Client: The target is a tail assembly chaperone from Alphaproteobacteria: MSNKVKGKIDFDVDGETYTLQFTANGFCELEAESGLTPGQFLKRLEDRGDEDLSFKDVRLLFWAGLQEHHEDLTQRDAGRLITDIGGIVVALEKLGEAVNLSMPDAPKGGKGKAGKKPAKRTQTGRRSSKAG

The starting nanobody is: EVQLVESGGGLVQPGGSLRLSCAASGFFFFFYTMSWVRQAPGKGLEWIGRIESLGSTDYNPSLQSLVTISRDNSKNTLYLQMNSLRAEDTATYYCAREIVSKNTKDYWGQGTTVTVSS

Backbone model:
């Protein structure tokens, strides 16, 4: 069902499966609603995140990513889905994954080699505090 | 490819302050919750805290008075400010990208070493 090679991110809400995927059609809908190209939109979202988050912009991006597979969903429906999956931080995480898959030239900065988990790891459950 | 590169470590005297940086690349930094974790020599990992994409922070209660996590999304950089450092704060400090929905960390930096010694 999920096809990460084609940029699909599936998630379930109340027994229904939703597919988030940025396609040309979804980006066209984003451009039509925002008046910005996808790159301009992402830049605006990034620049405003430090001072004044536009929930409207996050919801619009989420809605746009749903259009290829769920064209009947409204922006208000997308807003309700954001709540149902666990809130705006979870939605941003899914959006980041979906955008990266559809725009493989994600922002690249320095080289520095990032490893996976450090070689030695000993952890108490409480210290991880990642139960979030 | 996701990359996280910590910097700013070094030798500092007890009572001193230090700011660590983590430069992120290969992904849209804005979307992600980021965290700091440290590991003293021969010890396990100790979570320091995290900062959500929108700036909200959550800290290990035992360190909360000593550390401040911040981020600059326009520079793809995560920061850790540490004050009133003690010898027990000697450790390798790592930044990590979180997957909040799965309660895990999928990418880690190589770490930067802080030594607190007179």
């Amino acid at each position: 069902m999920s096809n990460k090679v084609k940029g699909k991110i599936d998630f379930d809400v109340d027994g229904e499966t939703y597919t988030l995927q940025f396609t040309a059609n979804g980006f066209c809908e984003l451009e039509a609603e925002s008046g910005l190209t996808p790159g301009q939109f992402l830049k605006r979202l990034e620049d405003r995140g430090d001072e004044d988050l536009s929930f409207k912009d996050v919801r619009l991006l989420f809605w746009a990513g749903l259009q290829e597979h769920h064209e009947d969903l409204t922006q208000r429906d997308a807003g309700r889905l954001i709540t149902d999956i666990g809130g705006i931080v979870v939605a941003l995480e899914k959006l980041g994954e979906a955008v990266n898959l559809s725009m493989p030239d994600a922002p690249k900065g320095g080289k520095g080699k990032a490893g996976k988990k450090p070689a030695k790891r000993t952890q108490t459950g409480r210290r991880s505090s990642k139960a979030g | 490819e996701v990359q996280l590169v910590e910097s700013g470590g070094g030798l500092v005297q007890p009572g001193g302050s230090l700011r660590l940086s983590c430069a992120a690349s290969g992904f849209f930094f804005f979307f992600y919750t980021m965290s700091w974790v440290r590991q003293a020599p021969g010890k396990g990992l100790e979570w320091i805290g995290r900062i959500e994409s929108l700036g909200s922070t959550d800290y290990n209660p035992s360190l909360q008075s000593l550390v401040t996590i911040s981020r600059d999304n326009s520079k793809n950089t995560l920061y850790l400010q540490m004050n009133s450092l003690r010898a027990e704060d000697t450790a390798t400090y790592y930044c990590a990208r979180e997957i909040v929905s799965k309660n895990t960390k999928d990418y880690w930096g190589q770490g930067t070493t802080v030594t607190v010694s007179s």

Consultant: Every structure and every change in binding here is a computer prediction, not a measurement.

Client: Numbering each chain sequentially, the first trial is I99K in the binder's CDR3. I99 only grazes target E93. What happens?

Consultant: Predicted binding is reduced. The nanobody docks differently, with K99 hydrogen-bonding to the backbone of target D47. The added charge may favor a competing, poorer arrangement.

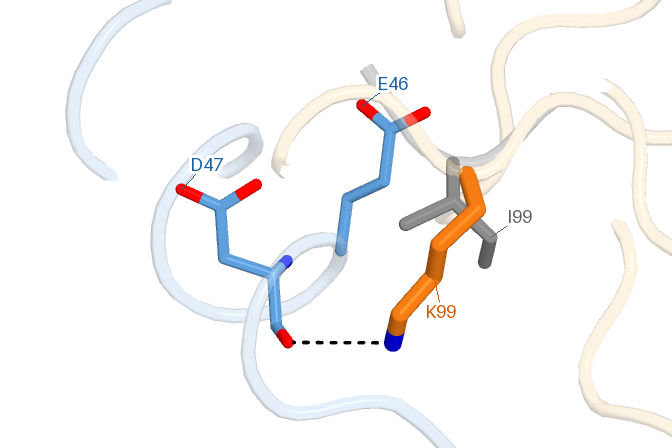
I99K near target E46 and D47, with the old binder laid onto the new pose, the old side chain gray, the new one orange and target residues blue. Only one of the repeated predictions is pictured each time, with dashes for its possible hydrogen bonds; the description keeps to bonds found in a majority of the models.

Client: What about K105F, also in CDR3? The lysine has no lasting contact with the target.

Consultant: It comes out behind the start in the prediction. F105 just brushes target A119, the binder shifts, and its framework Y94 leaves target P118. The ring seems to find little to bury itself against.

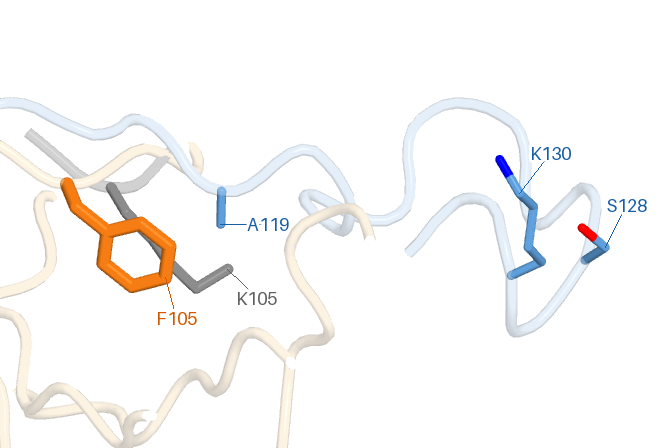
K105F with target A119, S128 and K130.

Client: In CDR1, F28 rests against target L42, V99 and N100. How does F28R fare?

Consultant: The modelled interaction gets stronger, so F28R is carried forward. In an adjusted pose, R28 still touches target V99 and forms a salt bridge with E46. Arginine probably suits this spot because its long stem covers nonpolar surface while its tip reaches the acid.

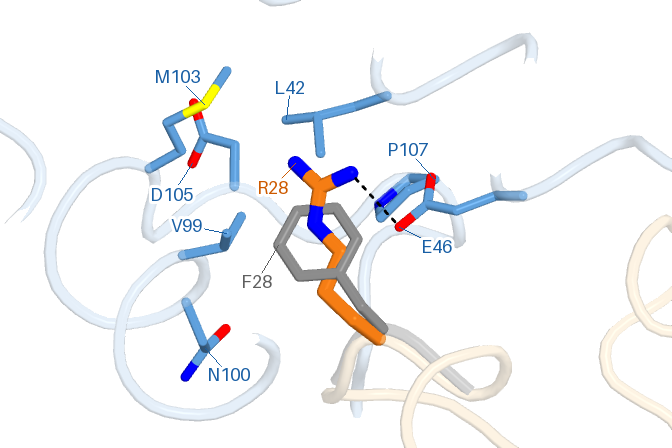
F28R with target L42, E46, V99 and N100.

Client: Nearby, binder F30 lies against target L45, E46, L53 and L92, and F31 against L45, E46, L61, L92, L95 and G96. What does F31V do?

Consultant: The predicted effect is strongly negative. No reliable docking emerges, so there are no new contacts to describe. Valine is probably too short to fill the leucine-lined pocket between the target's helices.

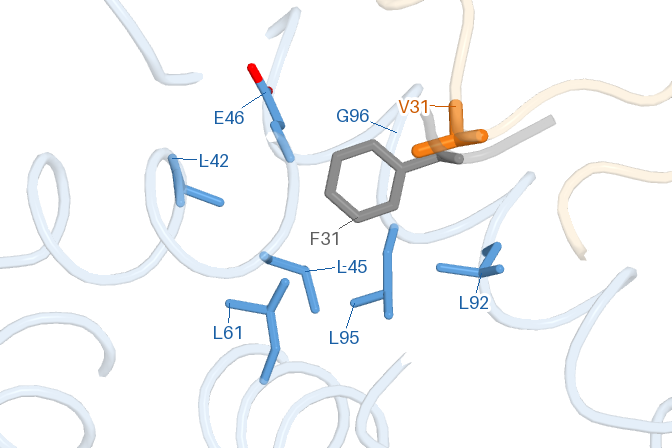
F31V with target L45, L61, L92 and L95.

Client: And F30A, removing the neighboring ring from target L45, E46, L53 and L92?

Consultant: Predicted binding is improved, and F30A joins F28R. A30 touches only target E46, while binder E52 and L54 lose contact with target V89 and L92, respectively. Those losses don't explain the gain, though a large ring here may have crowded the interface.

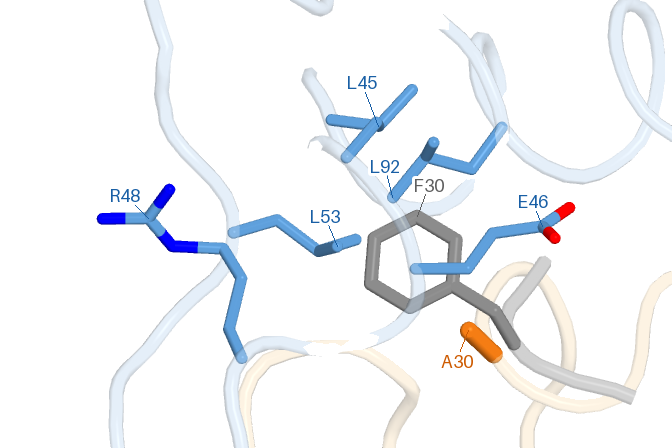
F30A with target L45, E46, L53 and L92.

Client: Binder R28 now pairs with target E46 and leans on L42, G96 and V99. What about R28S?

Consultant: In the model it scores below the best design so far. S28 hydrogen-bonds to target E46, but the salt bridge and the other packing go, and binder W108 loses target K116. A short neutral group apparently replaces only part of what arginine does.

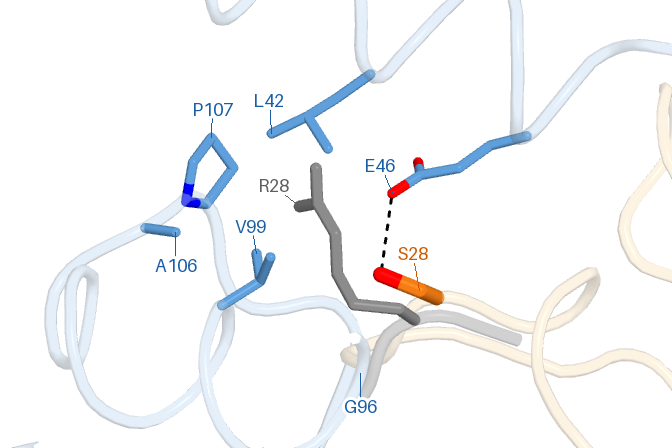
R28S with target L42, E46, G96 and V99.

Client: F31L puts leucine where the binder's ring sits among target L45, L61, L92 and L95. How does that go?

Consultant: The modelled interaction gets much weaker. The binder adopts another pose, in which L31 reaches only target G96. Being hydrophobic seems insufficient, and the pocket likely needs the ring's size and flat shape.

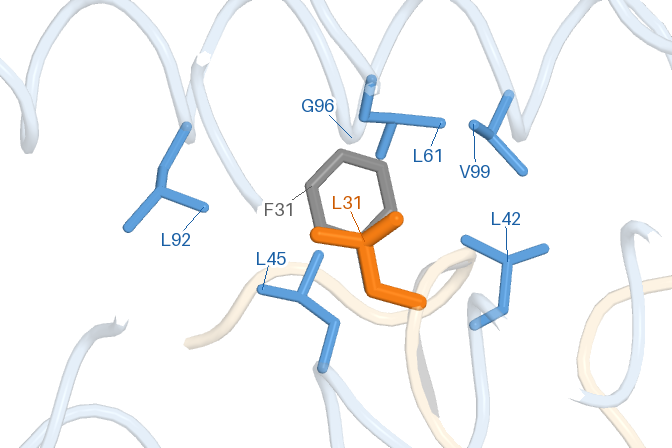
F31L with target L45, L61, L92 and G96, the old binder laid onto the new pose.

Client: Y32 in CDR1 sits on target G96 and hydrogen-bonds to the backbone of E97. What follows from Y32L?

Consultant: Predicted binding is sharply reduced. L32 touches both residues but cannot make that bond. As the pose shifts, binder R28 gains target N100 and binder F31 trades target L95 for L42, while CDR3 loses a backbone hydrogen bond to target E93 and contact with V90. Tyrosine may hold the loops in register.

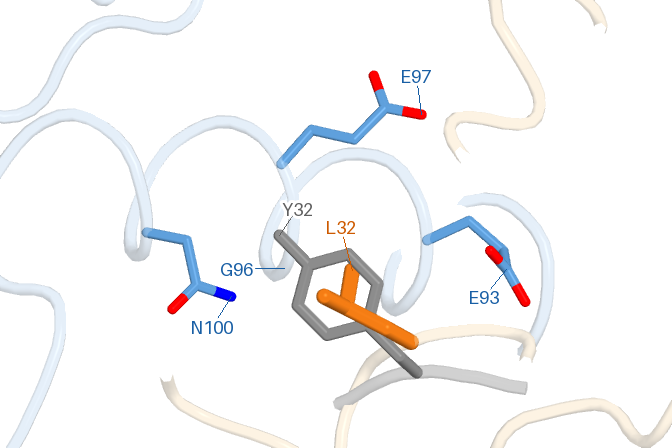
Y32L with target E93, G96, E97 and N100.

Client: In CDR2, L54 touches target L53, I88 and V89. How does the swap L54V compare?

Consultant: It comes out ahead in the prediction and is kept alongside F28R and F30A. V54 gives up target L53 but stays against I88 and V89. The compact, branched side chain may fit this nonpolar helix surface more comfortably.

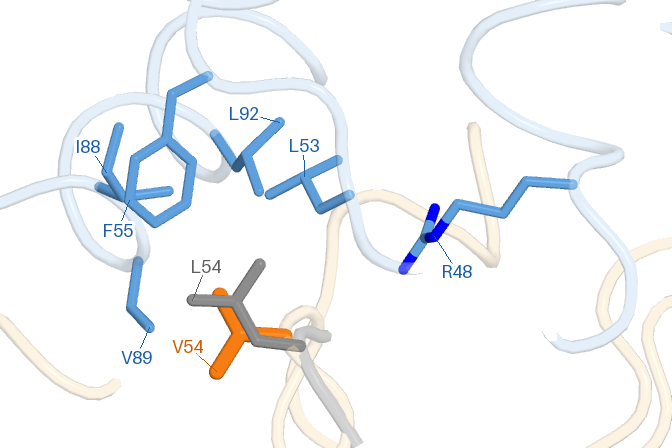
L54V with target L53, I88 and V89.

Client: V100 in CDR3 contacts target V89, and its backbone hydrogen-bonds to target E93. What about V100N?

Consultant: The predicted effect is large and negative. N100 keeps the backbone bond, but the binder shifts and the contact with target V89 disappears. A polar amide is presumably a poor partner for that hydrophobic side chain.

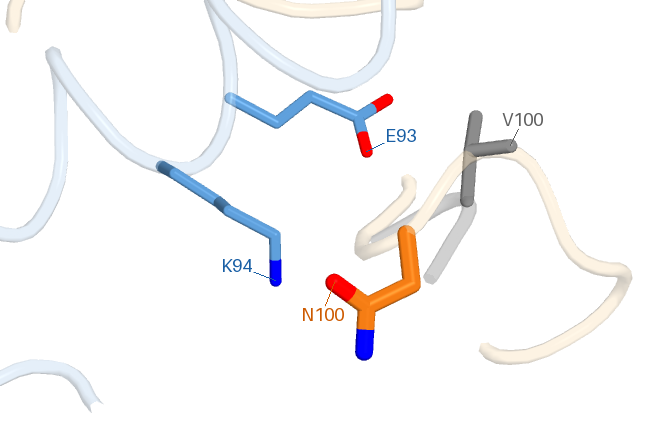
V100N with target E93 and K94, the old binder laid onto the new pose.

Client: And I99R, replacing the binder isoleucine that lightly touches target E93?

Consultant: It falls far behind in the prediction. R99 makes a salt bridge with target E46, but in a different docking. As with lysine, a positive charge here may draw the binder away from a better fit.

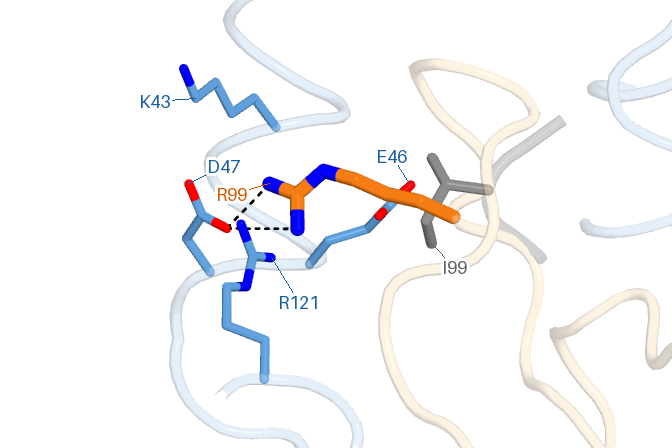
I99R with target K43, E46 and D47, the old binder laid onto the new pose.

Client: Y107 in CDR3 has no consistent partner on the target. What does Y107D do?

Consultant: Predicted binding is essentially unchanged, and the swap isn't kept. D107 skims target K120, and as the binder shifts, its Q3 gains target A114 while its W108 loses target K117. These exchanges along a target loop seem to matter little.

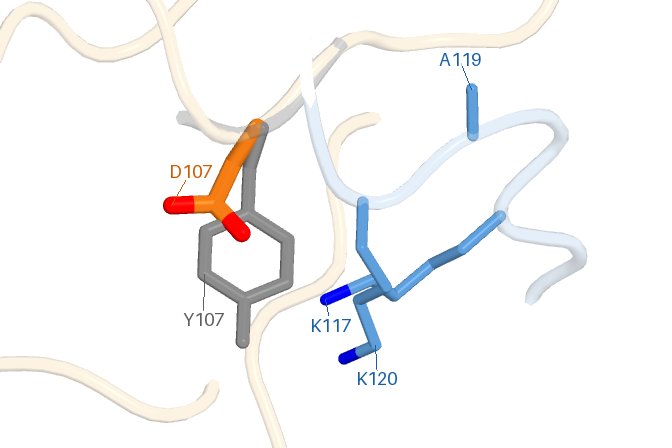
Y107D with target K117, A119 and K120, the old binder laid onto the new pose.

Client: Binder V54 lies against target I88 and V89. How does V54G fare?

Consultant: The model scores it far below the best design so far. The binder sits differently, with G54 only faintly touching target E93 and E97. Glycine leaves no side chain for the hydrophobic patch and may also loosen the loop.

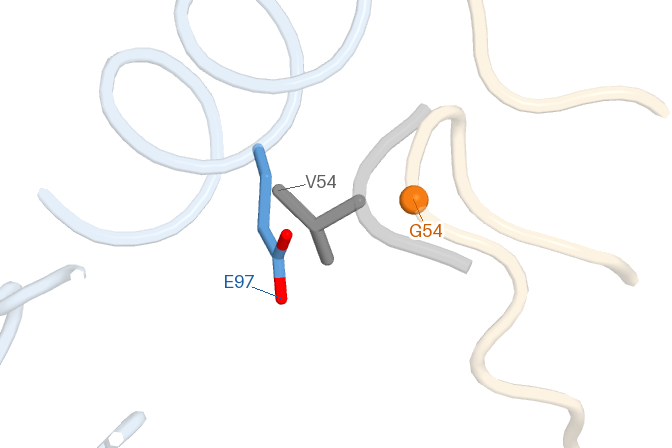
V54G with target E97, the old binder laid onto the new pose.

Client: What about R28N, where the arginine bridges to target E46 and rests on G96 and V99?

Consultant: Predicted binding is greatly reduced, and the model finds no convincing placement. Asparagine lacks arginine's charge and reach, a likely cause, though the contacts don't show why it costs more than serine.

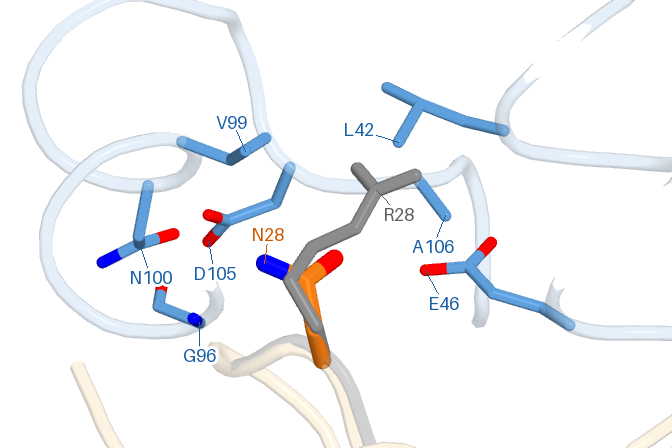
R28N with target E46, G96 and V99, the variant laid onto the earlier design's pose.

Client: Binder A30 touches just target E46. What comes of A30G?

Consultant: The modelled interaction becomes far weaker, with no dependable pose. Since alanine is favored over both phenylalanine and glycine, its methyl group may offer a little packing and backbone restraint without crowding.

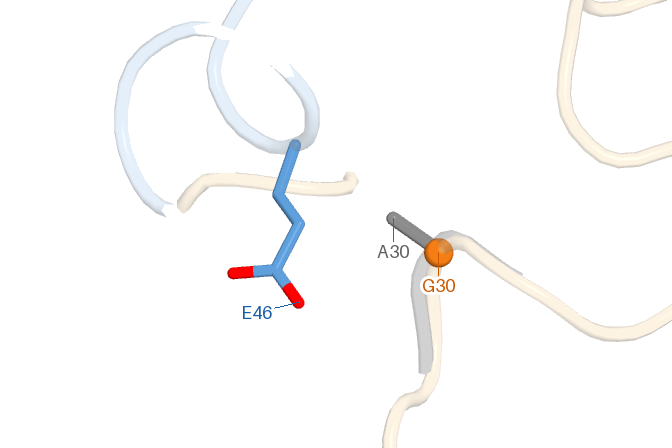
A30G with target E46, the variant laid onto the earlier design's pose.

Client: V54Y puts a ring where the binder's valine meets target I88 and V89. How does that trial go?

Consultant: The predicted effect is negative. Y54 touches the same pair, but the pose moves. The extra bulk gains no new partner and probably nudges the binder out of position.

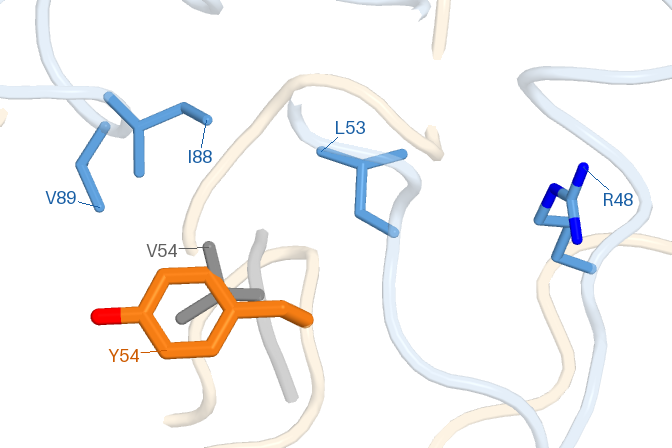
V54Y with target R48, L53, I88 and V89.

Client: And F31N, at the binder ring surrounded by target L45, L61, L92 and L95?

Consultant: It comes out far behind in the prediction, without a trustworthy docking. Burying a small polar amide among leucines is likely costly, and like valine and leucine it cannot reproduce the ring's shape.

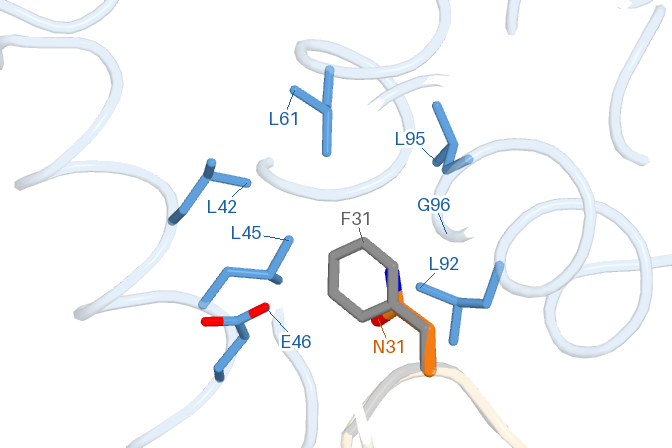
F31N with target L45, L61, L92 and L95, the variant laid onto the earlier design's pose.

Client: E98 in CDR3 makes only glancing contact with target E93. What does E98Y do?

Consultant: Predicted binding stays about level, so E98 remains. In a shifted pose, Y98 and the binder's framework W47 lie against target G132, and W47 hydrogen-bonds to its backbone. That chain end is probably too mobile to offer much.

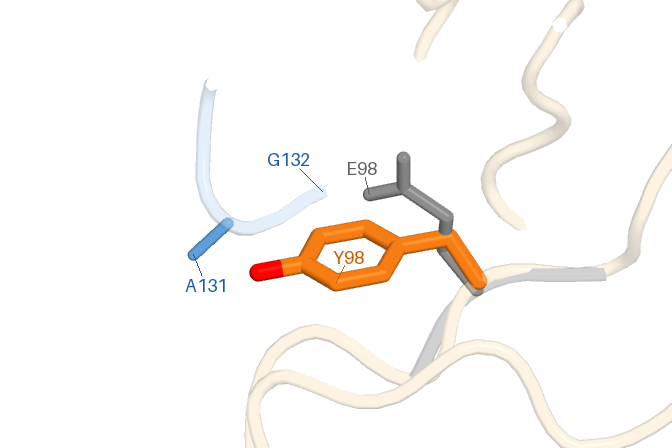
E98Y with target A131 and G132.

Client: Which design is best overall?

Consultant: The one with F28R/F30A/L54V, which scores far above the start in the prediction and has a confidently modelled interface: EVQLVESGGGLVQPGGSLRLSCAASGFRFAFYTMSWVRQAPGKGLEWIGRIESVGSTDYNPSLQSLVTISRDNSKNTLYLQMNSLRAEDTATYYCAREIVSKNTKDYWGQGTTVTVSS

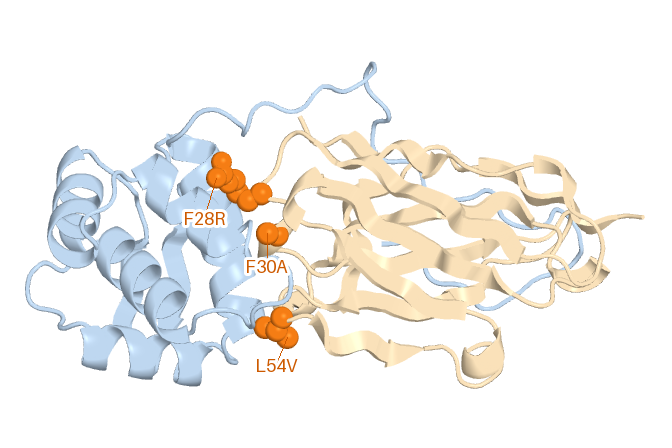
The whole final complex, with the target pale blue, the binder pale orange and the side chains changed by F28R/F30A/L54V as orange spheres.

Client: So what does this target want from a binder?

Consultant: The predictions favor a close hydrophobic fit against its helices, edged by polar bonds. In CDR1, that means phenylalanine at 31 for the pocket of target L45, L61, L92 and L95, arginine at 28 for target E46, alanine at 30, and tyrosine at 32 for the backbone of target E97. Valines at binder 54 and 100 cover the patch at target I88 and V89, while binder S101 and the backbone of V100 hydrogen-bond to target E93.

On the binder, they disfavor smaller side chains at 31, short neutral ones at 28, leucine at 32, glycine or a bulky ring at 30 or 54, positive charge at 99, a polar amide at 100 and phenylalanine at 105. New contacts with the target's C-terminal tail bring no predicted gain in these trials.